Engineer: The target is the anti-sigma F factor antagonist from Anaeromonas, with this sequence: MKFNNQKNTLFVDLNGELDHHNAQKIREKIDSHINENGYKNISLNLQGLNFMDSSGIGLIMGRYKLVNELGGTVFLTNVNPRVAKILDMSGIHKLVDVYDSEEEVLQHL

The starting nanobody, numbered sequentially along its chain, is: DVQLQASGGGSVQAGGSLRLSCVASQNLSPDWKVGWYRQVPGSQRERVALISGGRITYAGSVEGRFTISRDNAKNSIYLQMNNLKPEDSAVYYCRAQLFLSYWGQGTQVTVSS

Predicted structure:
Amino acid sequence: MKFNNQKNTLFVDLNGELDHHNAQKIREKIDSHINENGYKNISLNLQGLNFMDSSGIGLIMGRYKLVNELGGTVFLTNVNPRVAKILDMSGIHKLVDVYDSEEEVLQHL
Amino acid sequence: DVQLQASGGGSVQAGGSLRLSCVASQNLSPDWKVGWYRQVPGSQRERVALISGGRITYAGSVEGRFTISRDNAKNSIYLQMNNLKPEDSAVYYCRAQLFLSYWGQGTQVTVSS
């Protein structure tokens, strides 16, 4: 899991699985970076993610709620077909903003 | 899996108009981002117009001349192109995205001096 920042946005590269076994640890790492720097937005790069369950949806929604109170939003990038099915069933597109790449997010910001 | 069929391209003289159409194989709710992109051989595709979350944005080079719209009842996305210039010549692609991006096959626009 890698972190970068630009334009008041924390960029996070997620890899492997995002499920009930690791969601809390991933959340804690993301929140630690946010607490240290106060980022307005979070951008999650899902390119390396091959599995997600409802814990992953909850993680994304929780981070949306956190940054939305600060006037920001959550972006998702590089969504693959497998993860897209799970995201689509959740309706999370109504909360988060989706782009193909981090470059598109930067162009939006 | 969404399929997009683009049409309406053609040849026109500078100052002319064209209207591009893009029909989706399924209903696209307002939550989908829809847009038009264009590509000249040897260059990357560039965004021309986008509808996202009720907001419409245009490339600076086409602002005031091009208008993007959508008709959800017809599963269609349009690009009205007015006052065309030779530099607008390109293959135009429609795009629709919820989590994945889907692209039309492209329609050629050629503007002669």
């Amino acid at each position: 899991m890698k972190f970068n920042n630009q334009k008041n946005t924390l960029f996070v590269d997620l890899n492997g699985e995002l499920d009930h076994h690791n969601a809390q640890k991933i959340r804690e790492k993301i929140d630690s970076h946010i607490n240290e720097n106060g980022y307005k937005n979070i951008s999650l790069n899902l390119q390396g993610l091959n599995f997600m369950d409802s814990s992953g949806i909850g993680l994304i929604m929780g981070r949306y709620k956190l940054v939305n109170e600060l006037g920001g939003t959550v972006f998702l990038t590089n969504v693959n077909p497998r993860v897209a099915k799970i995201l689509d069933m959740s309706g999370i597109h109504k909360l988060v903003d989706v782009y193909d790449s981090e470059e598109e997010v930067l162009q939006h910001l | 899996d969404v399929q997009l069929q683009a049409s309406g391209g053609g040849s026109v003289q500078a100052g002319g108009s064209l209207r591009l159409s893009c029909v989706a194989s399924q209903n696209l709710s307002p939550d989908w981002k829809v847009g038009w992109y264009r590509q000249v051989p040897g260059s990357q595709r560039e965004r021309v117009a986008l509808i996202s979350g009720g907001r419409i944005t245009y490339a600076g080079s086409v602002e005031g001349r091009f208008t993007i719209s959508r008709d959800n009842a017809k599963n269609s996305i349009y690009l009205q192109m007015n006052n065309l210039k030779p530099e607008d010549s390109a293959v135009y692609y429609c795009r629709a995205q919820l989590f994945l991006s889907y692209w039309g096959q492209g329609t050629q626009v050629t503007v002669s001096s």

Analyst: All structures and binding effects discussed here are computed, not measured.

Engineer: What does changing the binder's Arg95 to Ile, in CDR3, do?

Analyst: Predicted affinity falls sharply. Arg95 forms salt bridges with the target's Asp100, in a loop, and Glu104, in a helix. With Ile, no reliable complex emerges. A short, uncharged side chain cannot pair with those carboxylates, which suggests that they are an important anchor.

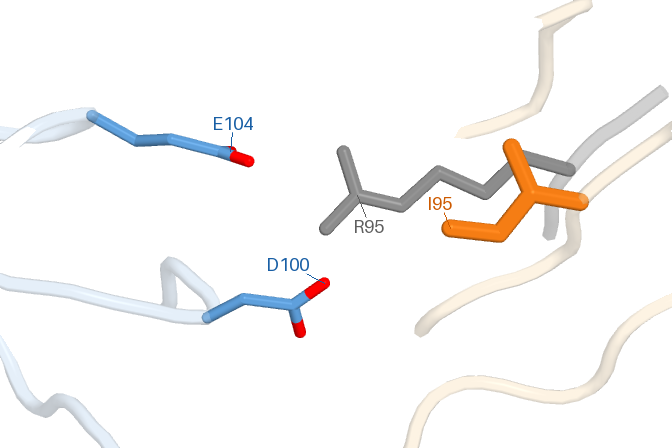
Arg95 to Ile beside the target's Asp100 and Glu104, with the old side chain gray, the new one orange and target residues blue. Throughout, dashed lines are the polar contacts of just the one model drawn; the text goes by what most predictions agree on, which may be fewer bonds.

Engineer: And the binder's Leu100 to Thr, further along CDR3?

Analyst: That is a poorer predicted binder. Leu100 rests against the target's Asn80, Pro81 and Ala84, where a loop enters a helix, while Thr only grazes the target's Val79 and Asp100. The binder's neighboring Phe99 also loses the target's Ile92 and Val98. Thr seems too small and polar to cover this surface.

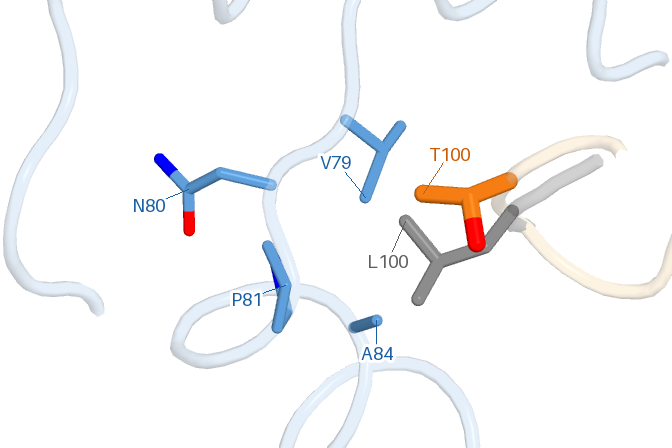
Leu100 to Thr, with the target's Val79, Asn80, Pro81 and Ala84.

Engineer: What about Ser52 to Arg in CDR2, with Phe99 to Val in CDR3?

Analyst: The pair is expected to hurt badly, and the binder has no dependable placement. Its Ser52 has no lasting target contact, but its Phe99 sits in a largely hydrophobic pocket formed by the target's Val79, Ala84, Leu87, Asp88, Ile92, His93 and Val98. Val probably leaves much of that empty, though Arg may contribute to the loss.

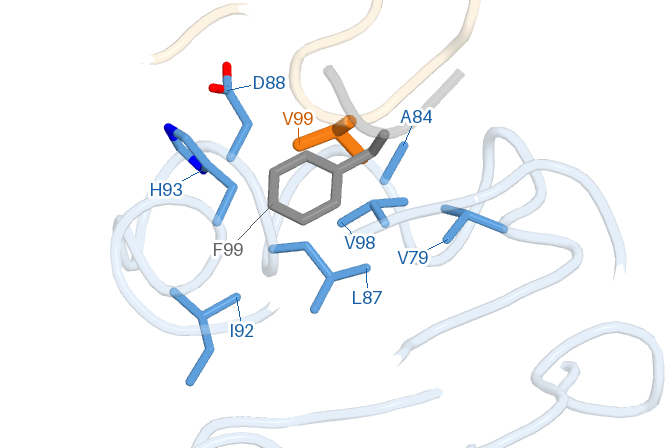
Phe99 to Val among target residues including Leu87, Ile92, His93 and Val98.

Engineer: Next are the binder's Lys33 to Arg, in CDR1, and Ser101 to Arg, in CDR3.

Analyst: They are computed to be strongly unfavorable, with no trustworthy pose. Lys33 addresses a target strand, making a salt bridge to Asp97, a hydrogen bond to the Val98 backbone and contact with Tyr99. Ser101 hydrogen-bonds to the target's Asp100. Arginine's charge suits these acids, so bulk or geometry may be the problem at either position.

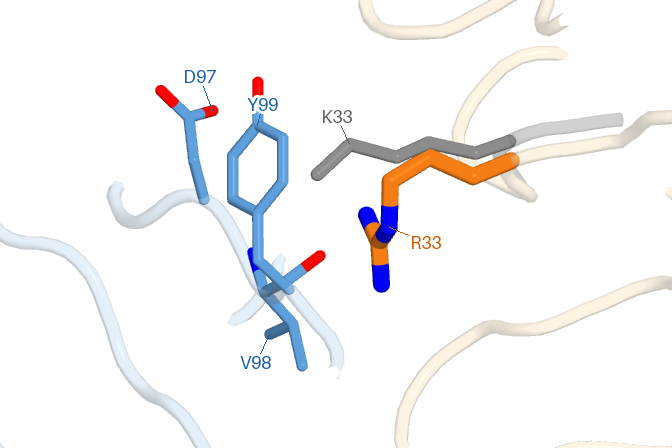
Lys33 to Arg beside the target's Asp97, Val98 and Tyr99.

Engineer: How does the nanobody fare with Lys33 to Val and Arg95 to Glu?

Analyst: Predicted affinity drops steeply, and the binding position becomes uncertain. Val cannot make a salt bridge to the target's Asp97, and Glu brings negative charge to the site facing the target's Asp100 and Glu104. Lost attraction and added repulsion are both plausible causes.

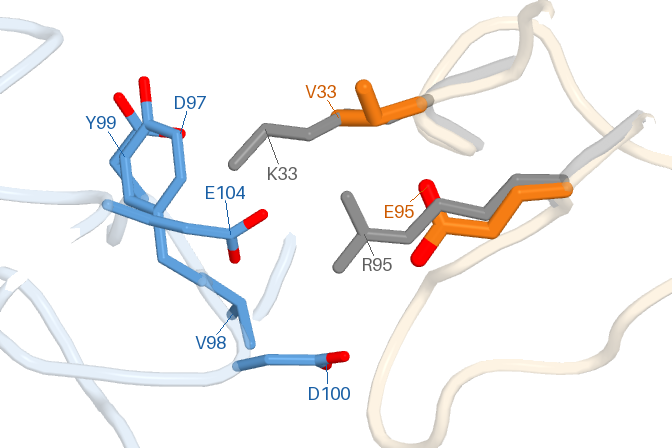
Lys33 to Val and Arg95 to Glu, laid onto the earlier design's pose, with the target's Asp97, Val98, Tyr99, Asp100 and Glu104.

Engineer: What happens with the binder's Phe99 to Trp?

Analyst: Predicted affinity rises, and this variant becomes the baseline. Trp keeps the pocket contacts with the target's Ala84, Leu87, Asp88, Ile92, His93 and Val98, and trades Val79 for Val96. The binder's Asp31 also comes against the target's Lys94. The larger indole ring probably fills the pocket more completely.

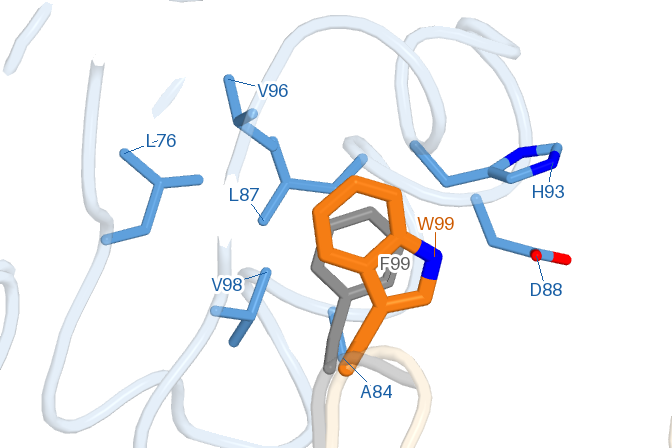
Phe99 to Trp among target residues including Leu87, Asp88, His93, Val96 and Val98.

Engineer: On that baseline, what about the binder's Lys33 to Gly and Leu100 to Trp?

Analyst: This is a much poorer predicted binder. Gly gives up the salt bridge and hydrogen bond to the target strand. Trp100 covers the same target residues as Leu does in the baseline: Val79, Asn80, Pro81 and Ala84. The binder's Trp99 gains the target's Val79 but loses Ile92 and Val96, and its Ser101 adds a backbone hydrogen bond to the target's Asp100. Losing the lysine is a likely cost, but the altered pocket fit could matter too.

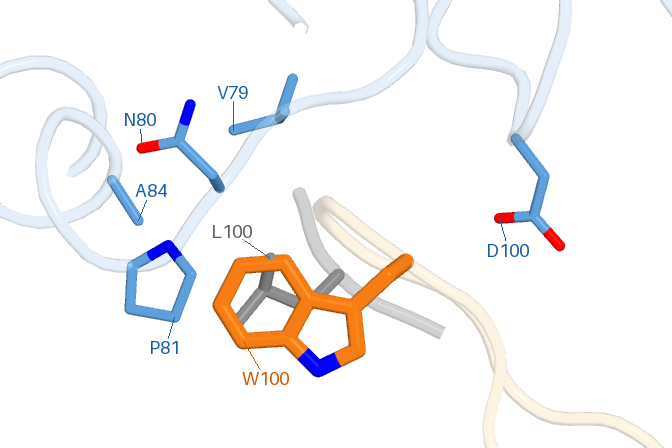
Leu100 to Trp, with the target's Val79, Asn80, Pro81, Ala84 and Asp100.

Engineer: And Trp99 to Leu with Leu100 to Ile, side by side in CDR3?

Analyst: Together they are computed to be highly unfavorable. Leu99 reaches only the target's Ala84, Leu87 and Asp88, and Ile100 keeps only Pro81 and Ala84. The binder's Asp31 also loses its hold on the target's His93. Both replacements are hydrophobic, so size and shape appear to matter as well.

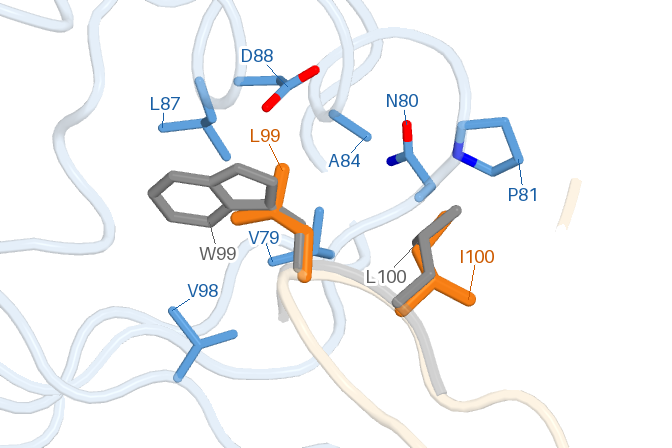
Trp99 to Leu and Leu100 to Ile near target residues including Pro81, Ala84, Leu87 and Asp88.

Engineer: What comes of the binder's Arg95 to Pro and Trp99 to Ser?

Analyst: Predicted affinity falls a long way, and no convincing complex remains. Pro removes the charge that pairs with the target's Asp100 and Glu104 and may distort the base of CDR3. Ser is far too small to fill the pocket. Either could account for the result.

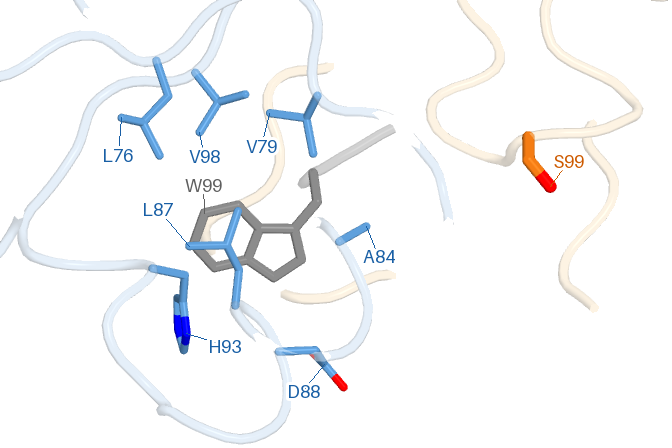
Trp99 to Ser, laid onto the earlier design's pose, among target residues including Leu87, Asp88, His93 and Val98.

Engineer: How about Leu98 to His and Ser101 to Thr, both in CDR3?

Analyst: The pair is expected to help, and both substitutions join the baseline. Leu98 simply leans on the target's His93, whereas His adds a hydrogen bond to it. Thr101 keeps the hydrogen bond to the target's Asp100 and also packs against it. The binder's Asp31 no longer touches the target's Lys94. Each new side chain seems to suit its polar partner, but their contributions cannot be separated.

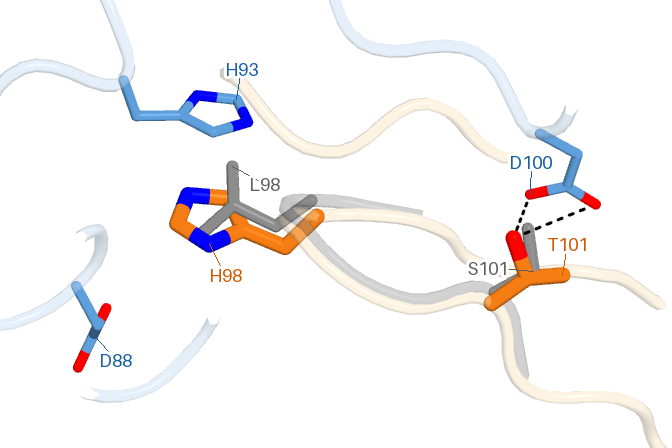
Leu98 to His and Ser101 to Thr, with the target's Asp88, His93 and Asp100.

Engineer: Suppose the binder keeps Thr101 but takes His98 to Leu and Trp99 to Phe.

Analyst: That makes a far poorer predicted binder than the baseline. Leu98 still touches the target's His93 but cannot hydrogen-bond to it through its side chain. Phe99 gains the target's Val79 while losing Ala84 and Val96. Thr101 evidently does not make up for these reversions.

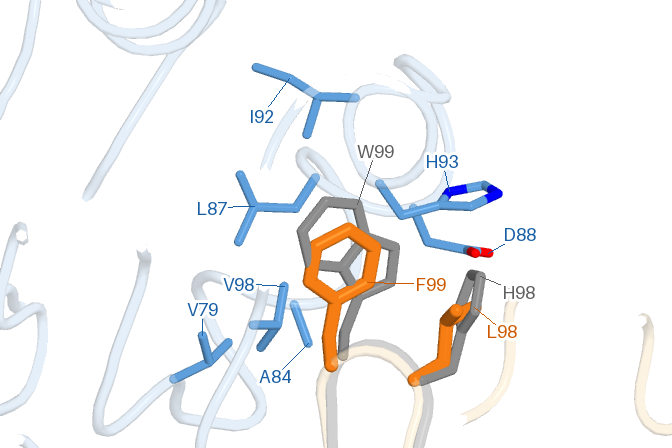
His98 to Leu and Trp99 to Phe among target residues including Ala84, Leu87, His93 and Val98.

Engineer: What about Gln97 to Lys and Leu100 to Pro in CDR3?

Analyst: They are expected to hurt severely, leaving the pose unresolved. In the baseline, Gln97 hydrogen-bonds to the target's Asp100, and Leu100 covers the patch around the target's Pro81. Lys might crowd the binder's positive Arg95, and Pro might bend the loop beside Trp99, but both explanations are tentative.

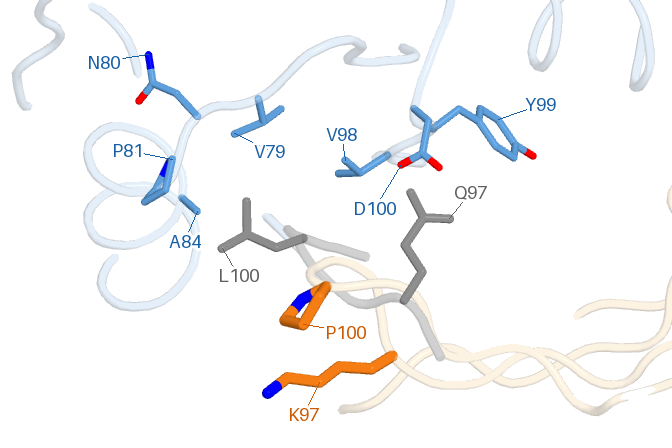
Gln97 to Lys and Leu100 to Pro near target residues including Pro81, Ala84, Tyr99 and Asp100.

Engineer: And the binder's Lys33 to Tyr, with Arg55 to Tyr in CDR2?

Analyst: Predicted affinity falls greatly, with no reliable binding arrangement. Arg55 makes no persistent target contact, so suspicion leans toward Lys33, where a neutral ring cannot replace the salt bridge to the target's Asp97. An indirect effect of the CDR2 substitution remains possible.

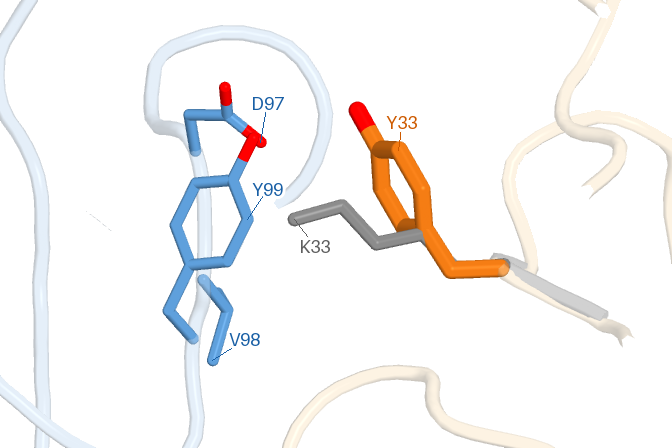
Lys33 to Tyr, laid onto the earlier design's pose, with the target's Asp97, Val98 and Tyr99.

Engineer: What does the binder's Trp99 to Asp do by itself?

Analyst: It is computed to be very unfavorable, and the complex is no longer well defined. A small carboxylate replaces the ring that lies among the target's Leu87, Ile92, Val96 and Val98. Burying that charge would be costly, and the target's Asp88 would probably repel it.

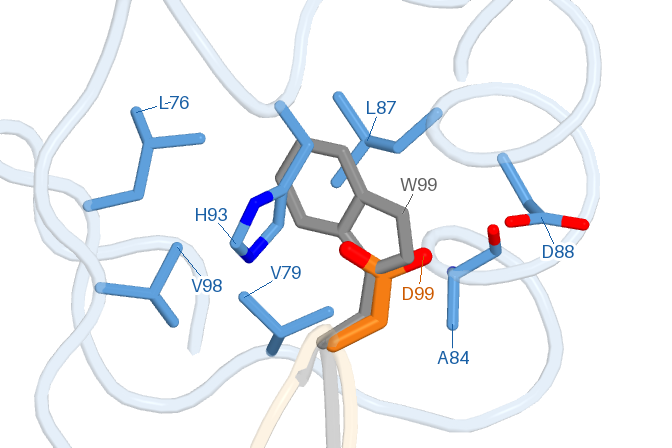
Trp99 to Asp, laid onto the earlier design's pose, among target residues including Leu87, Asp88, His93 and Val98.

Engineer: And the binder's Gln97 to Gly alone?

Analyst: The variant is a much poorer predicted binder and lacks a credible pose. Gly removes the side chain that hydrogen-bonds to the target's Asp100, but it also leaves a gap and makes CDR3 more flexible. This variant cannot tell us which effect matters most.

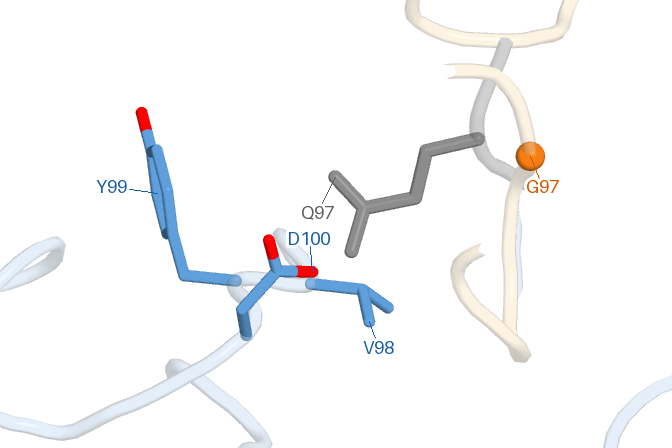
Gln97 to Gly beside the target's Val98, Tyr99 and Asp100.

Engineer: Over in CDR1, what about Asp31 to Tyr?

Analyst: That is expected to hurt considerably. Asp31 both touches and hydrogen-bonds to the target's His93, while Tyr only touches it. The binder's His98 loses its own hydrogen bond to that histidine, and its Leu100 slips off the target's Val79. The bulky ring seems to disrupt a small polar network around the target's His93.

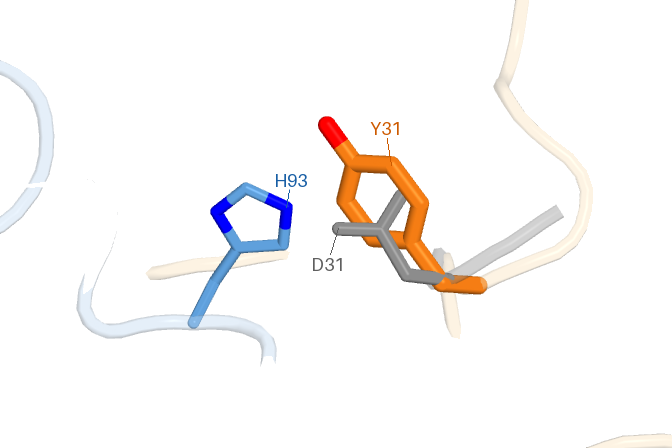
Asp31 to Tyr beside the target's His93.

Engineer: How do the binder's Arg95 to His and Trp99 to Tyr fare?

Analyst: Predicted affinity drops heavily, and the binder cannot be placed with confidence. His is shorter than Arg and mostly neutral, so it is unlikely to bridge the target's Asp100 and Glu104. Tyr stays aromatic but brings a hydroxyl into a mostly nonpolar pocket. This pair leaves Tyr's own effect unknown.

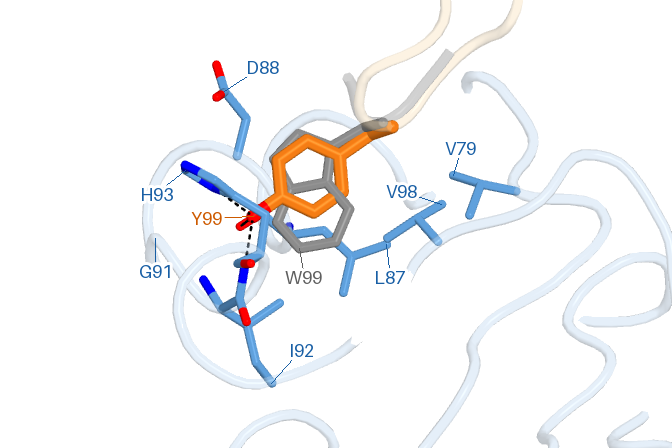
Trp99 to Tyr among target residues including Leu87, Asp88, Ile92, His93 and Val98.

Engineer: What if the binder takes Trp99 to Phe while keeping His98?

Analyst: The substitution is computed to be strongly unfavorable. Phe again picks up the target's Val79 and loses Ala84 and Val96. The binder's His98 gains a hydrogen bond to the target's Asp88, but that does not compensate. This isolates a predicted preference for Trp, although the modest contact changes do not fully explain its size.

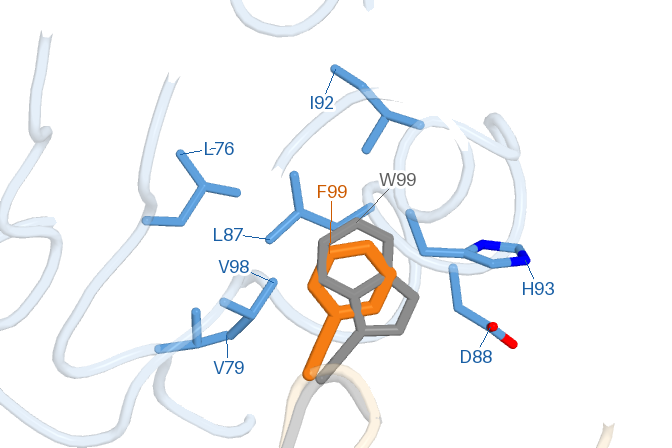
Trp99 to Phe among target residues including Val79, Leu87, Asp88, Ile92 and His93.

Engineer: And the binder's Gln97 to Leu with Thr101 to Ser?

Analyst: Predicted affinity rises, and both are carried forward. Leu97 gives up the hydrogen bond to the target's Asp100 and settles against the target's Val98. Ser101 keeps its hydrogen bond to that aspartate without Thr's packing. The binder's His98 gains a backbone hydrogen bond to the target's His93, and its Trp99 gains a hydrogen bond to the target's Asp88. Neither substitution can take sole credit, but Gln's hydrogen bond appears dispensable. The earlier loss with Gly may instead reflect missing bulk or a looser loop.

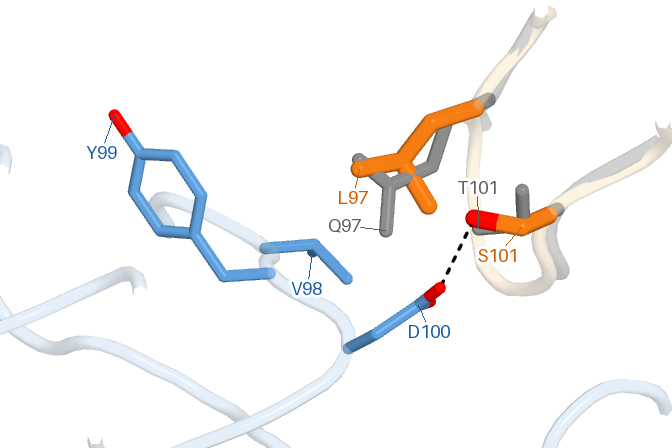
Gln97 to Leu and Thr101 to Ser, with the target's Val98, Tyr99 and Asp100.

Engineer: Which design comes out best overall?

Analyst: That last variant, which differs from the start by Gln97 to Leu, Leu98 to His and Phe99 to Trp. It is a far better predicted binder than the starting nanobody, and its interface is modelled with confidence. Its sequence is: DVQLQASGGGSVQAGGSLRLSCVASQNLSPDWKVGWYRQVPGSQRERVALISGGRITYAGSVEGRFTISRDNAKNSIYLQMNNLKPEDSAVYYCRALHWLSYWGQGTQVTVSS

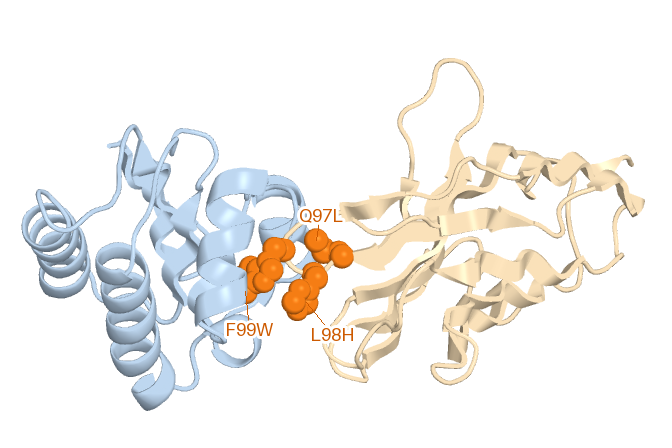
The whole final complex, with the target pale blue, the binder pale orange and the side chains that differ from the start as orange spheres.

Engineer: So what does this target want from a binder?

Analyst: The predictions favor a large aromatic anchor with hydrophobic support. At binder position 99, Trp is the best residue tried, filling the pocket around the target's Leu87, Ile92, Val96 and Val98 and hydrogen-bonding to Asp88. The binder's Leu100 covers the patch around the target's Pro81, and its Leu97 lies against the target's Val98.

Around that core, they favor closely matched polar partners. The binder's Arg95 pairs with the target's Asp100 and Glu104, and its Lys33 with the target's Asp97 and adjacent backbone, although Lys33 is never changed alone. The binder's Asp31 and His98 hydrogen-bond to the target's His93, while a small hydroxyl side chain at binder position 101, Ser or Thr, meets the target's Asp100.

They argue against removing either positive charge, shrinking the anchor or making it acidic, and placing Tyr at binder position 31, Gly at 97 or Thr at 100.